Substitutions in a nanobody against an archaeal DUF1805 domain-containing protein

The target, a DUF1805 domain-containing protein from Archaea: MLIEQIPLENGCVLGLRFEMQKYPLLVIRAEKGFLMCGYLNISAAEALGDTAAKVKGVQNFEDMLKTTVVEVTKFAGELGIEIGMTGREAMEKMC

The starting nanobody, numbered sequentially along its chain: ELQLVESGGGLVQAGGSLTVSCAASGFKSGIGLLGWSRQAPGKERELVAGIDSYGDADYADTVKGRFTISRDNAKNTLYLQMNSLKPEDTAMYYCARIFYDPGRKRFEAVYWGQGTQVTVSG

Computed backbone of the complex, before any changes:
């Protein structure tokens, strides 16, 4: 398991990496919410009232920040996070 | 409704400099990843530079050190400063919306404008 601090423009966020079998479980957490990889379920985050966004096909934190958001929860939408923005842009809005 | 309009192309001597620009419109929020793609006659389209809304830029090896991408988020304008131009840089230059493909570990253009011609002579 790896925990890494990632400095962004609007704050420092926390990356969590857990090695599954072929692909890692990846999460990046900010003060107001988190960015999930394809292993996690956005519908579960929605039901729990989380502020969350999801990216897919990622193997590290750099991939997560560079690629595009494909799903968002209602509360992430209230922060202005939209499908099509980068994971970096979404994480900045969660700081 | 996303529109990308390039300008600033023209004829320039080898070793010279030129800046092309792109007016971007039609976004709901955040412009995301933008870049410059080019296509020379008889060659495949090449993504030469990309930049996110926070100013983090990447460049193709063929232009690294010579080209500088920048953006002005207040004006929704993307720039490409091209220095030390070579005849091989002659191409149609397209402002593009790009995404990062984590499977291929590279950026891909997914939408682009009409282009602006850059011709490097000599």
């Amino acid at each position: 398991m790896l925990i890494e601090q990632i400095p962004l423009e609007n704050g420092c966020v926390l990356g969590l990496r857990f090695e599954m079998q072929k692909y890692p479980l990846l999460v990046i957490r900010a003060e107001k919410g988190f960015l999930m990889c394809g292993y996690l379920n956005i519908s579960a985050a929605e039901a729990l009232g989380d502020t969350a966004a999801k990216v897919k096909g990622v193997q590290n934190f750099e991939d997560m920040l560079k690629t595009t958001v494909v799903e968002v929860t209602k509360f992430a939408g209230e922060l202005g996070i939209e499908i099509g923005m980068t994971g970096r842009e979404a994480m900045e809005k969660m700081c | 409704e996303l529109q990308l309009v390039e300008s600033g192309g023209g004829l320039v001597q080898a070793g010279g400099s030129l800046t092309v620009s792109c007016a971007a419109s039609g976004f709901k929020s955040g412009i995301g990843l933008l870049g410059w793609s080019r296509q020379a006659p008889g060659k495949e389209r090449e993504l030469v530079a990309g930049i996110d809304s926070y100013g983090d830029a990447d460049y193709a090896d063929t232009v690294k050190g010579r080209f500088t991408i920048s953006r002005d988020n207040a004006k929704n304008t993307l720039y490409l400063q091209m220095n030390s131009l070579k005849p091989e840089d002659t191409a149609m230059y397209y402002c593009a919306r790009i995404f990062y493909d984590p499977g291929r570990k590279r950026f891909e253009a997914v939408y682009w404008g009409q282009g602006t011609q850059v011709t490097v002579s000599g």

All structures and outcomes here came from computational prediction, and none was measured in an assay.

Mutant 1. Y54H/K105H was made on the starting design, the first incumbent. The binder's Tyr54, in CDR2, lay against target Glu9, Arg88, Glu89 and Glu92, while Lys105, in CDR3, formed a salt bridge with target Asp63. The mutant ranked lower. It could not be placed reliably on the target, and neither histidine could be blamed individually.

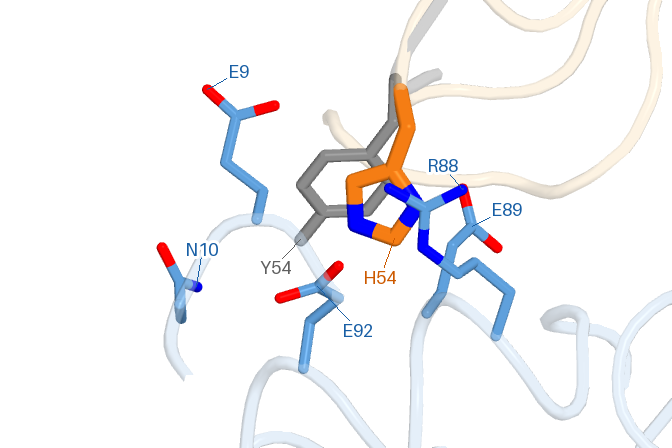
Y54H laid onto the incumbent's pose, with the old side chain gray, the new one orange, and target Glu9, Asn10, Arg88, Glu89 and Glu92 blue. Dashes in these pictures mark polar contacts in a single prediction; the description keeps to bonds found in a majority of the models.

Mutant 2. D52M/Y54D changed the same tyrosine along with its CDR2 neighbor Asp52, which had a salt bridge to target Arg88. Predicted affinity fell, and the modelled binding mode was uncertain. Either substitution could have been responsible: methionine cannot form a salt bridge, and aspartate would bring negative charge toward the target's glutamates.

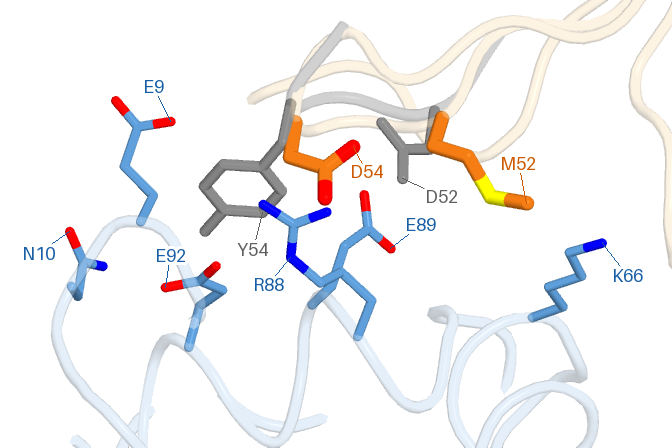
D52M/Y54D laid onto the incumbent's pose, with target Lys66, Arg88, Glu89 and Glu92.

Mutant 3. S53I replaced the CDR2 serine that hydrogen-bonded to target Glu89. This substitution was expected to hurt. No dependable complex emerged, but isoleucine has no hydroxyl, and a branched hydrocarbon was probably a poor partner for the carboxylate.

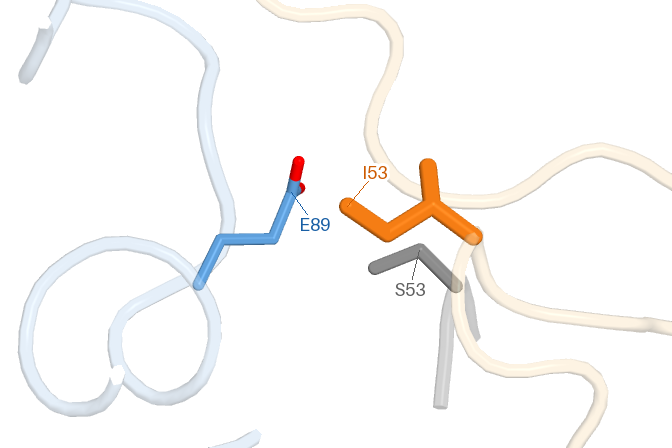
S53I beside target Glu89.

Mutant 4. D58E/F107Y altered the binder's contacts with target Lys66, a salt bridge from Asp58 in CDR2 and packing from Phe107 in CDR3. The mutant scored above the start and became the incumbent. Glu58 kept the salt bridge despite lying near the target's like-charged Glu62, while Tyr107 only grazed Lys66. The longer acid may have reached the lysine more comfortably, but neither substitution was tested alone.

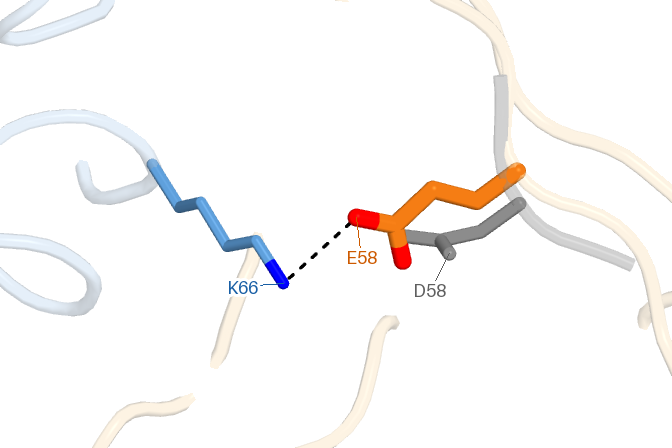
D58E beside target Lys66.

Mutant 5. Y54Q removed the CDR2 ring that now rested against target Arg88, Glu89 and Glu92. Predicted binding was greatly reduced, and the binder's position became uncertain. A flexible amide probably could not replace the broad, flat surface that a ring offers to the hydrocarbon portions of these charged side chains.

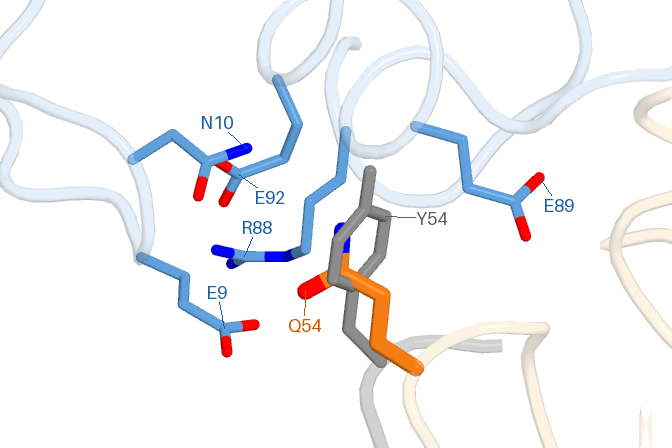
Y54Q among target Glu9, Asn10, Arg88, Glu89 and Glu92.

Mutant 6. S53T added a methyl group to the serine that hydrogen-bonded to target Glu89. It ranked lower than the incumbent, with no trustworthy geometry to inspect. Threonine retains a hydroxyl, so that group alone was apparently insufficient. Like isoleucine, it branches next to the backbone, which this position may not accommodate.

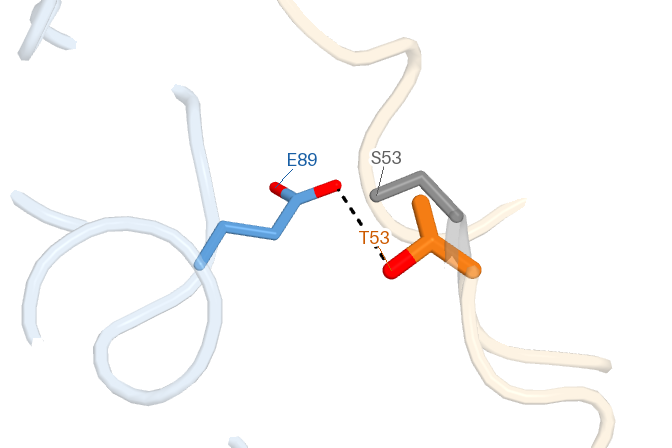
S53T beside target Glu89.

Mutant 7. K105Y put an aromatic residue in place of the CDR3 lysine that paired with target Asp63. Predicted affinity fell. The complex was too uncertain to reveal why, although the bulky tyrosine may have fitted poorly where a flexible chain had been.

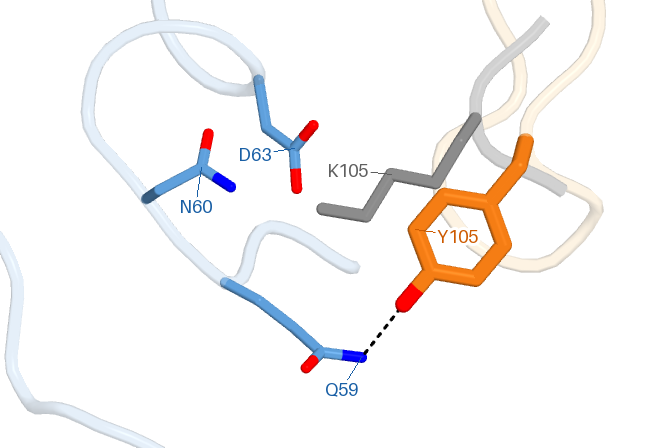
K105Y near target Gln59, Asn60 and Asp63.

Mutant 8. K105H exchanged that same salt-bridging lysine for histidine. Predicted binding was essentially unchanged, and the incumbent stayed. His105 only brushed target Gln59 and Asp63, so the salt bridge appeared dispensable in this background. That pointed to Y54H as the likelier problem in mutant 1, although the backgrounds differed.

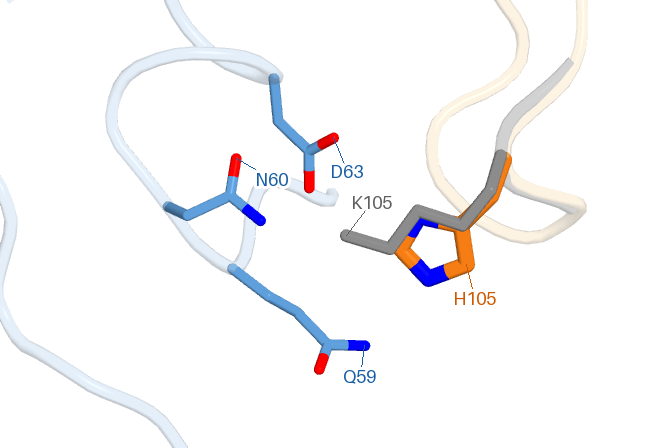
K105H near target Gln59, Asn60 and Asp63.

Mutant 9. D56S/F99E changed Asp56 in CDR2, which formed a salt bridge with target Arg88, and Phe99 in CDR3, which scarcely reached target Thr68. The pair ranked higher and was carried forward. Ser56 kept only a faint contact with Arg88, whereas Glu99 settled against Thr68. Elsewhere, the binder's Arg97 gained a hydrogen bond to the backbone of target Gly84, and its Tyr100 lost both packing and a backbone hydrogen bond with target Thr67. The Asp56 salt bridge seemed expendable, but the gain could not be assigned to either substitution.

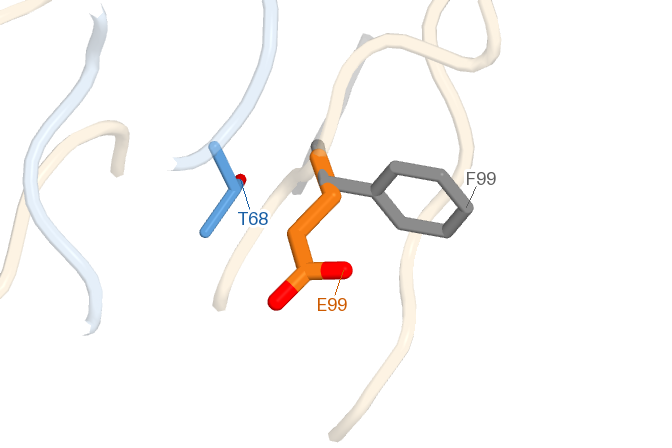
F99E beside target Thr68.

Mutant 10. Y54F took the hydroxyl off the CDR2 ring, which in this incumbent lay against target Glu89 and Glu92. Predicted affinity rose, making this the new incumbent. Phe54 kept those contacts and also packed against target Arg88, while the binder's Ser53 lost a backbone hydrogen bond to Glu89. Together with the histidine, aspartate and glutamine mutants, this suggested that the position favored a nonpolar ring despite its charged surroundings.

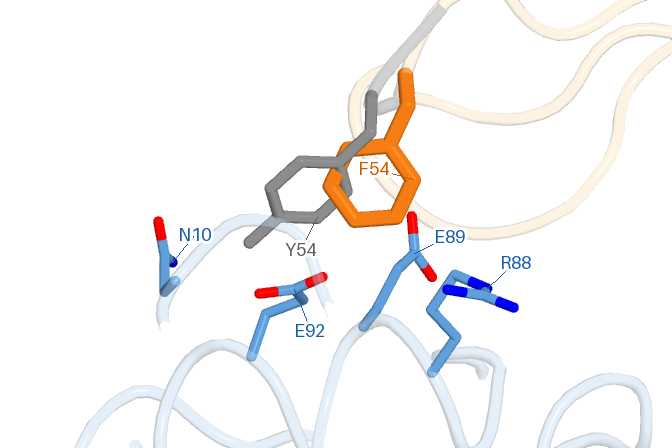
Y54F among target Asn10, Arg88, Glu89 and Glu92.

Mutant 11. G30L/Y107H replaced Gly30 in CDR1, lightly touching target Glu89, and Tyr107, by now packed against target Lys66. The mutant scored about level with the incumbent and was not kept. Leu30 found no consistent partner, and His107 maintained the packing on Lys66. The binder gained packing from Ile31 to target Glu82 and a hydrogen bond from Ser56 to target Arg88, but its Leu33, Phe54 and Glu99 lost packing with target Thr86, Arg88 and Thr68, respectively. These shifts may have cancelled out.

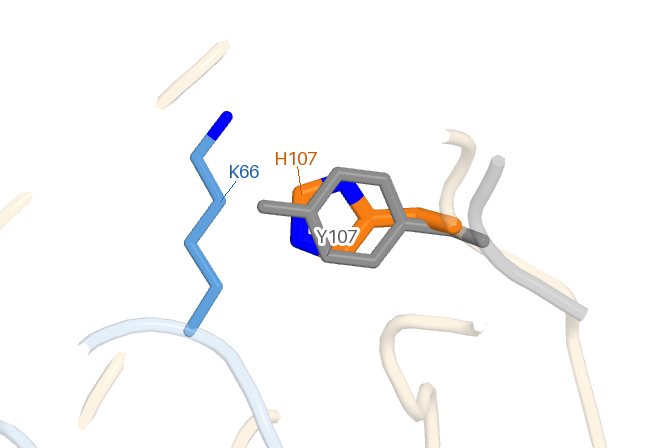
Y107H beside target Lys66.

Mutant 12. S53K placed a long, positive side chain where the serine hydrogen-bonded to target Glu89. Predicted binding was reduced. Lys53 packed against Glu89 and formed a salt bridge with it, but also came close to the target's Lys93. In CDR1, Ile31 lost its packing on target Met85, and Gly32 lost its backbone hydrogen bond to Glu89. Repulsion and displaced neighbors plausibly outweighed the new ion pair, consistent with a position suited to a small residue.

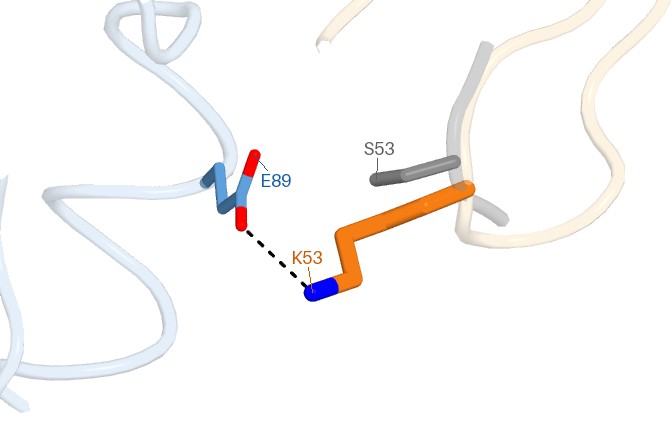
S53K beside target Glu89.

Mutant 13. K105H/Y107Q changed the CDR3 lysine paired with target Asp63 and the tyrosine resting on target Lys66. It scored below the incumbent. His105 made only marginal contact with Asp63, and Gln107 had no stable contact with the target. Since K105H alone had been neutral in an earlier background, losing the ring at 107 was the likelier cause, though the two losses may have compounded.

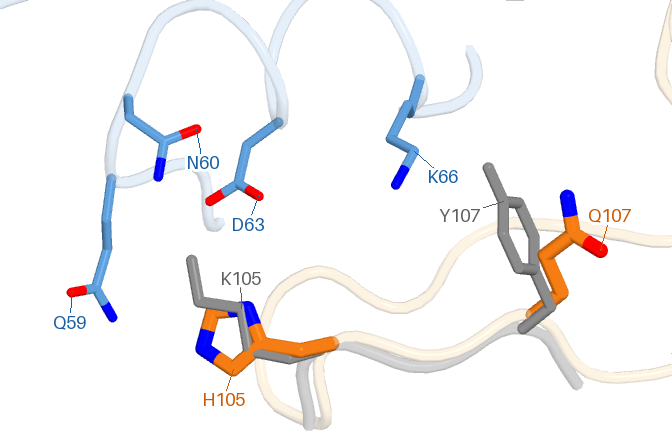
K105H/Y107Q near target Gln59, Asn60, Asp63 and Lys66.

Mutant 14. R97W/Y107R replaced Arg97 in CDR3, hydrogen-bonded to the backbone of target Gly84, and the tyrosine against target Lys66. Predicted affinity fell steeply, and no reliable arrangement of the complex was found. Arginine at 107 might have repelled Lys66, or tryptophan at 97 might have disturbed the base of the loop, but the pair left these explanations unresolved.

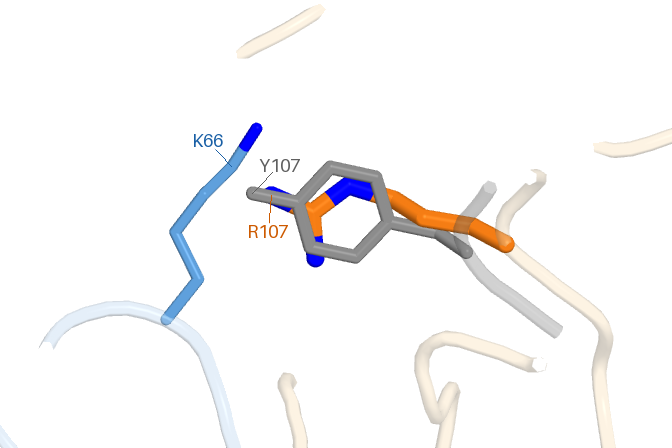
Y107R laid onto the incumbent's pose, beside target Lys66.

Mutant 15. I31V/Y100N shortened Ile31 in CDR1, which touched target Met85, and replaced Tyr100 in CDR3, which hydrogen-bonded to target Asp63 and packed against Asp63 and Lys66. The mutant ranked far lower, and its contacts could not be established. Asparagine was probably too short to do the tyrosine's work, although the valine could also have contributed.

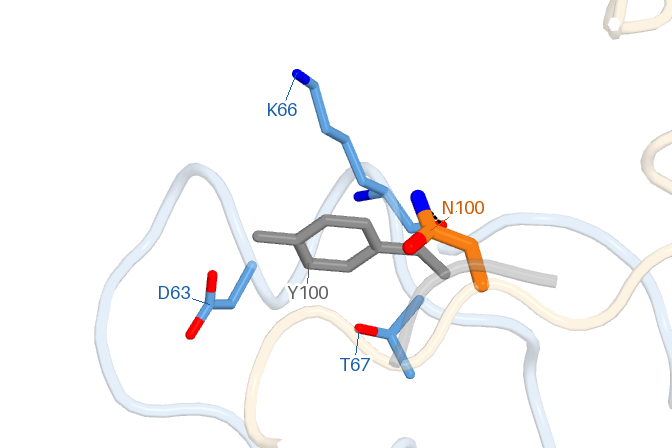
Y100N near target Asp63, Lys66 and Thr67.

Mutant 16. Y100E changed only that tyrosine, the partner of target Asp63 and Lys66. It was expected to hurt severely, and the binder had no well-defined placement. This isolated the importance of position 100. Glutamate could in principle pair with Lys66, but it probably failed because it removed the ring and the hydrogen-bond donor while putting negative charge beside Asp63.

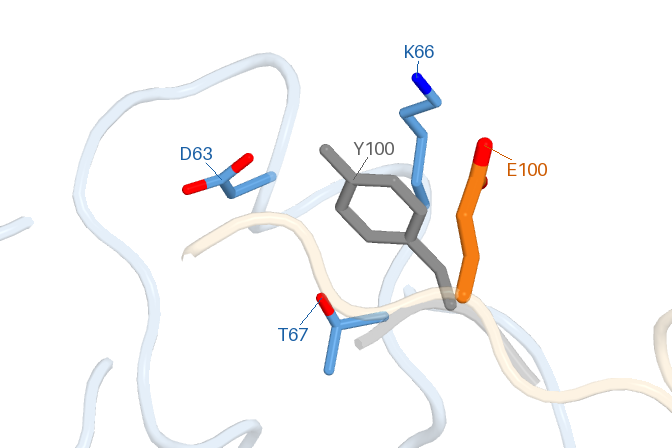
Y100E laid onto the incumbent's pose, near target Asp63, Lys66 and Thr67.

Mutant 17. I31M/Y100L put methionine at the binder's contact with target Met85 and leucine at its contact with target Asp63 and Lys66. The result scored far below the incumbent, without a credible model of the interface. Hydrophobic character alone did not seem to substitute for Tyr100, with the caveat that position 31 changed too.

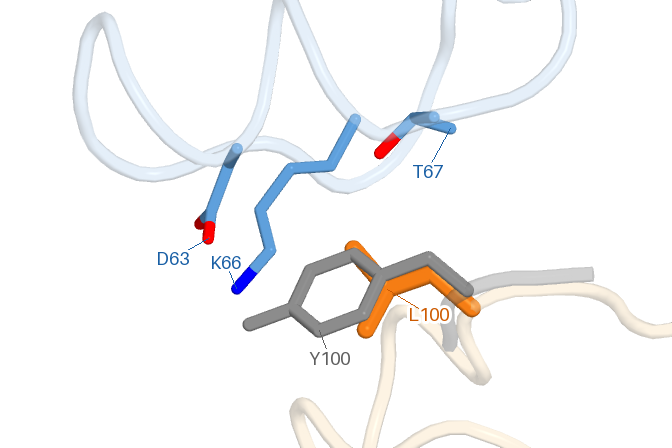
Y100L near target Asp63, Lys66 and Thr67.

Mutant 18. L33P replaced the CDR1 leucine that lay against target Thr86. Predicted binding was improved, and the substitution was kept. Pro33 still packed against Thr86. The binder's Glu58 regained its salt bridge to target Lys66, again near Glu62, and its Lys105 added packing against target Asp63. Lost were the packing of Ile31 on target Met85 and the hydrogen bonds from Gly32 and Arg97 to target Glu89 and Gly84, respectively. Proline may have stiffened the loop in a useful shape, but the contacts alone did not explain the gain.

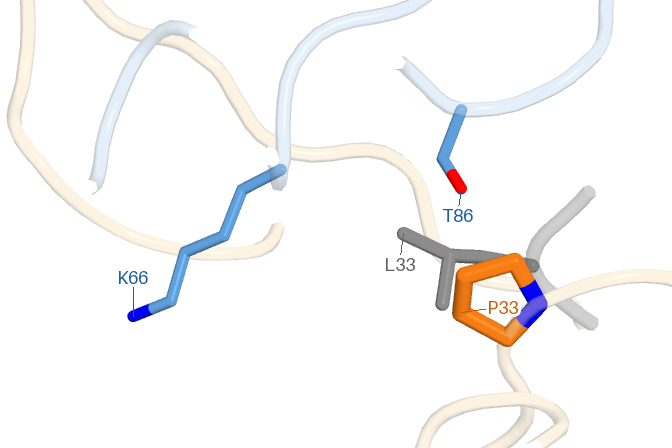
L33P with target Lys66 and Thr86.

Mutant 18 was the best design overall. Carrying L33P/Y54F/D56S/D58E/F99E/F107Y, it ranked far higher than the start and had a confidently predicted interface.

Its sequence: ELQLVESGGGLVQAGGSLTVSCAASGFKSGIGPLGWSRQAPGKERELVAGIDSFGSAEYADTVKGRFTISRDNAKNTLYLQMNSLKPEDTAMYYCARIEYDPGRKRYEAVYWGQGTQVTVSG

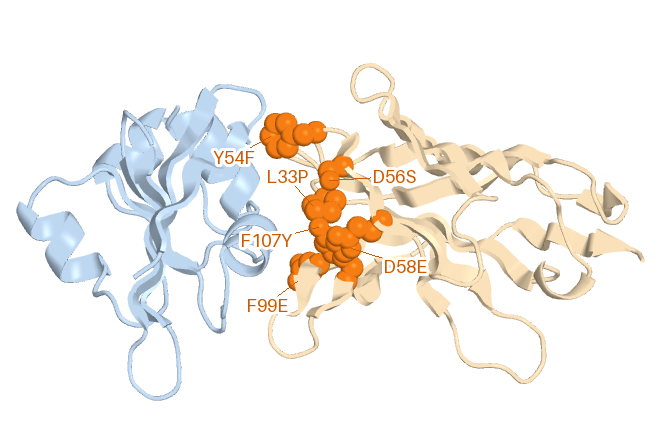
The whole final complex, with the target pale blue, the binder pale orange and the side chains that differ from the start as orange spheres.

The predictions favored a binder that laid aromatic rings against two charged, helical patches of the target and supported them with polar contacts. At target Arg88, Glu89 and Glu92, CDR2 did best with phenylalanine at 54 and a small serine at 53 hydrogen-bonding to Glu89. The binder's Asp52 supplied a salt bridge to Arg88, though it was never changed alone. In CDR1, proline was preferred to leucine at 33, against target Thr86.

At target Asp63 and Lys66, the predictions strongly favored the binder's Tyr100, which offered both a ring and a hydrogen-bond donor. A ring also appeared useful at 107, while position 105 accepted lysine or, in one background, histidine. The binder's Pro102 rested on target Gly57, Val58, Asp63 and Thr67 but was never varied. Its Glu58 with Tyr107, and Ser56 with Glu99, were supported only as pairs.

The predictions disfavored replacing Tyr100, putting polar residues in place of the six-membered ring at 54, enlarging Ser53, and placing tyrosine at 105. Less certainly, they also disfavored glutamine or arginine at 107. Salt bridges alone were a poor guide on this charged surface: one mutant gained an ion pair and ranked lower, while another gave one up and ranked higher.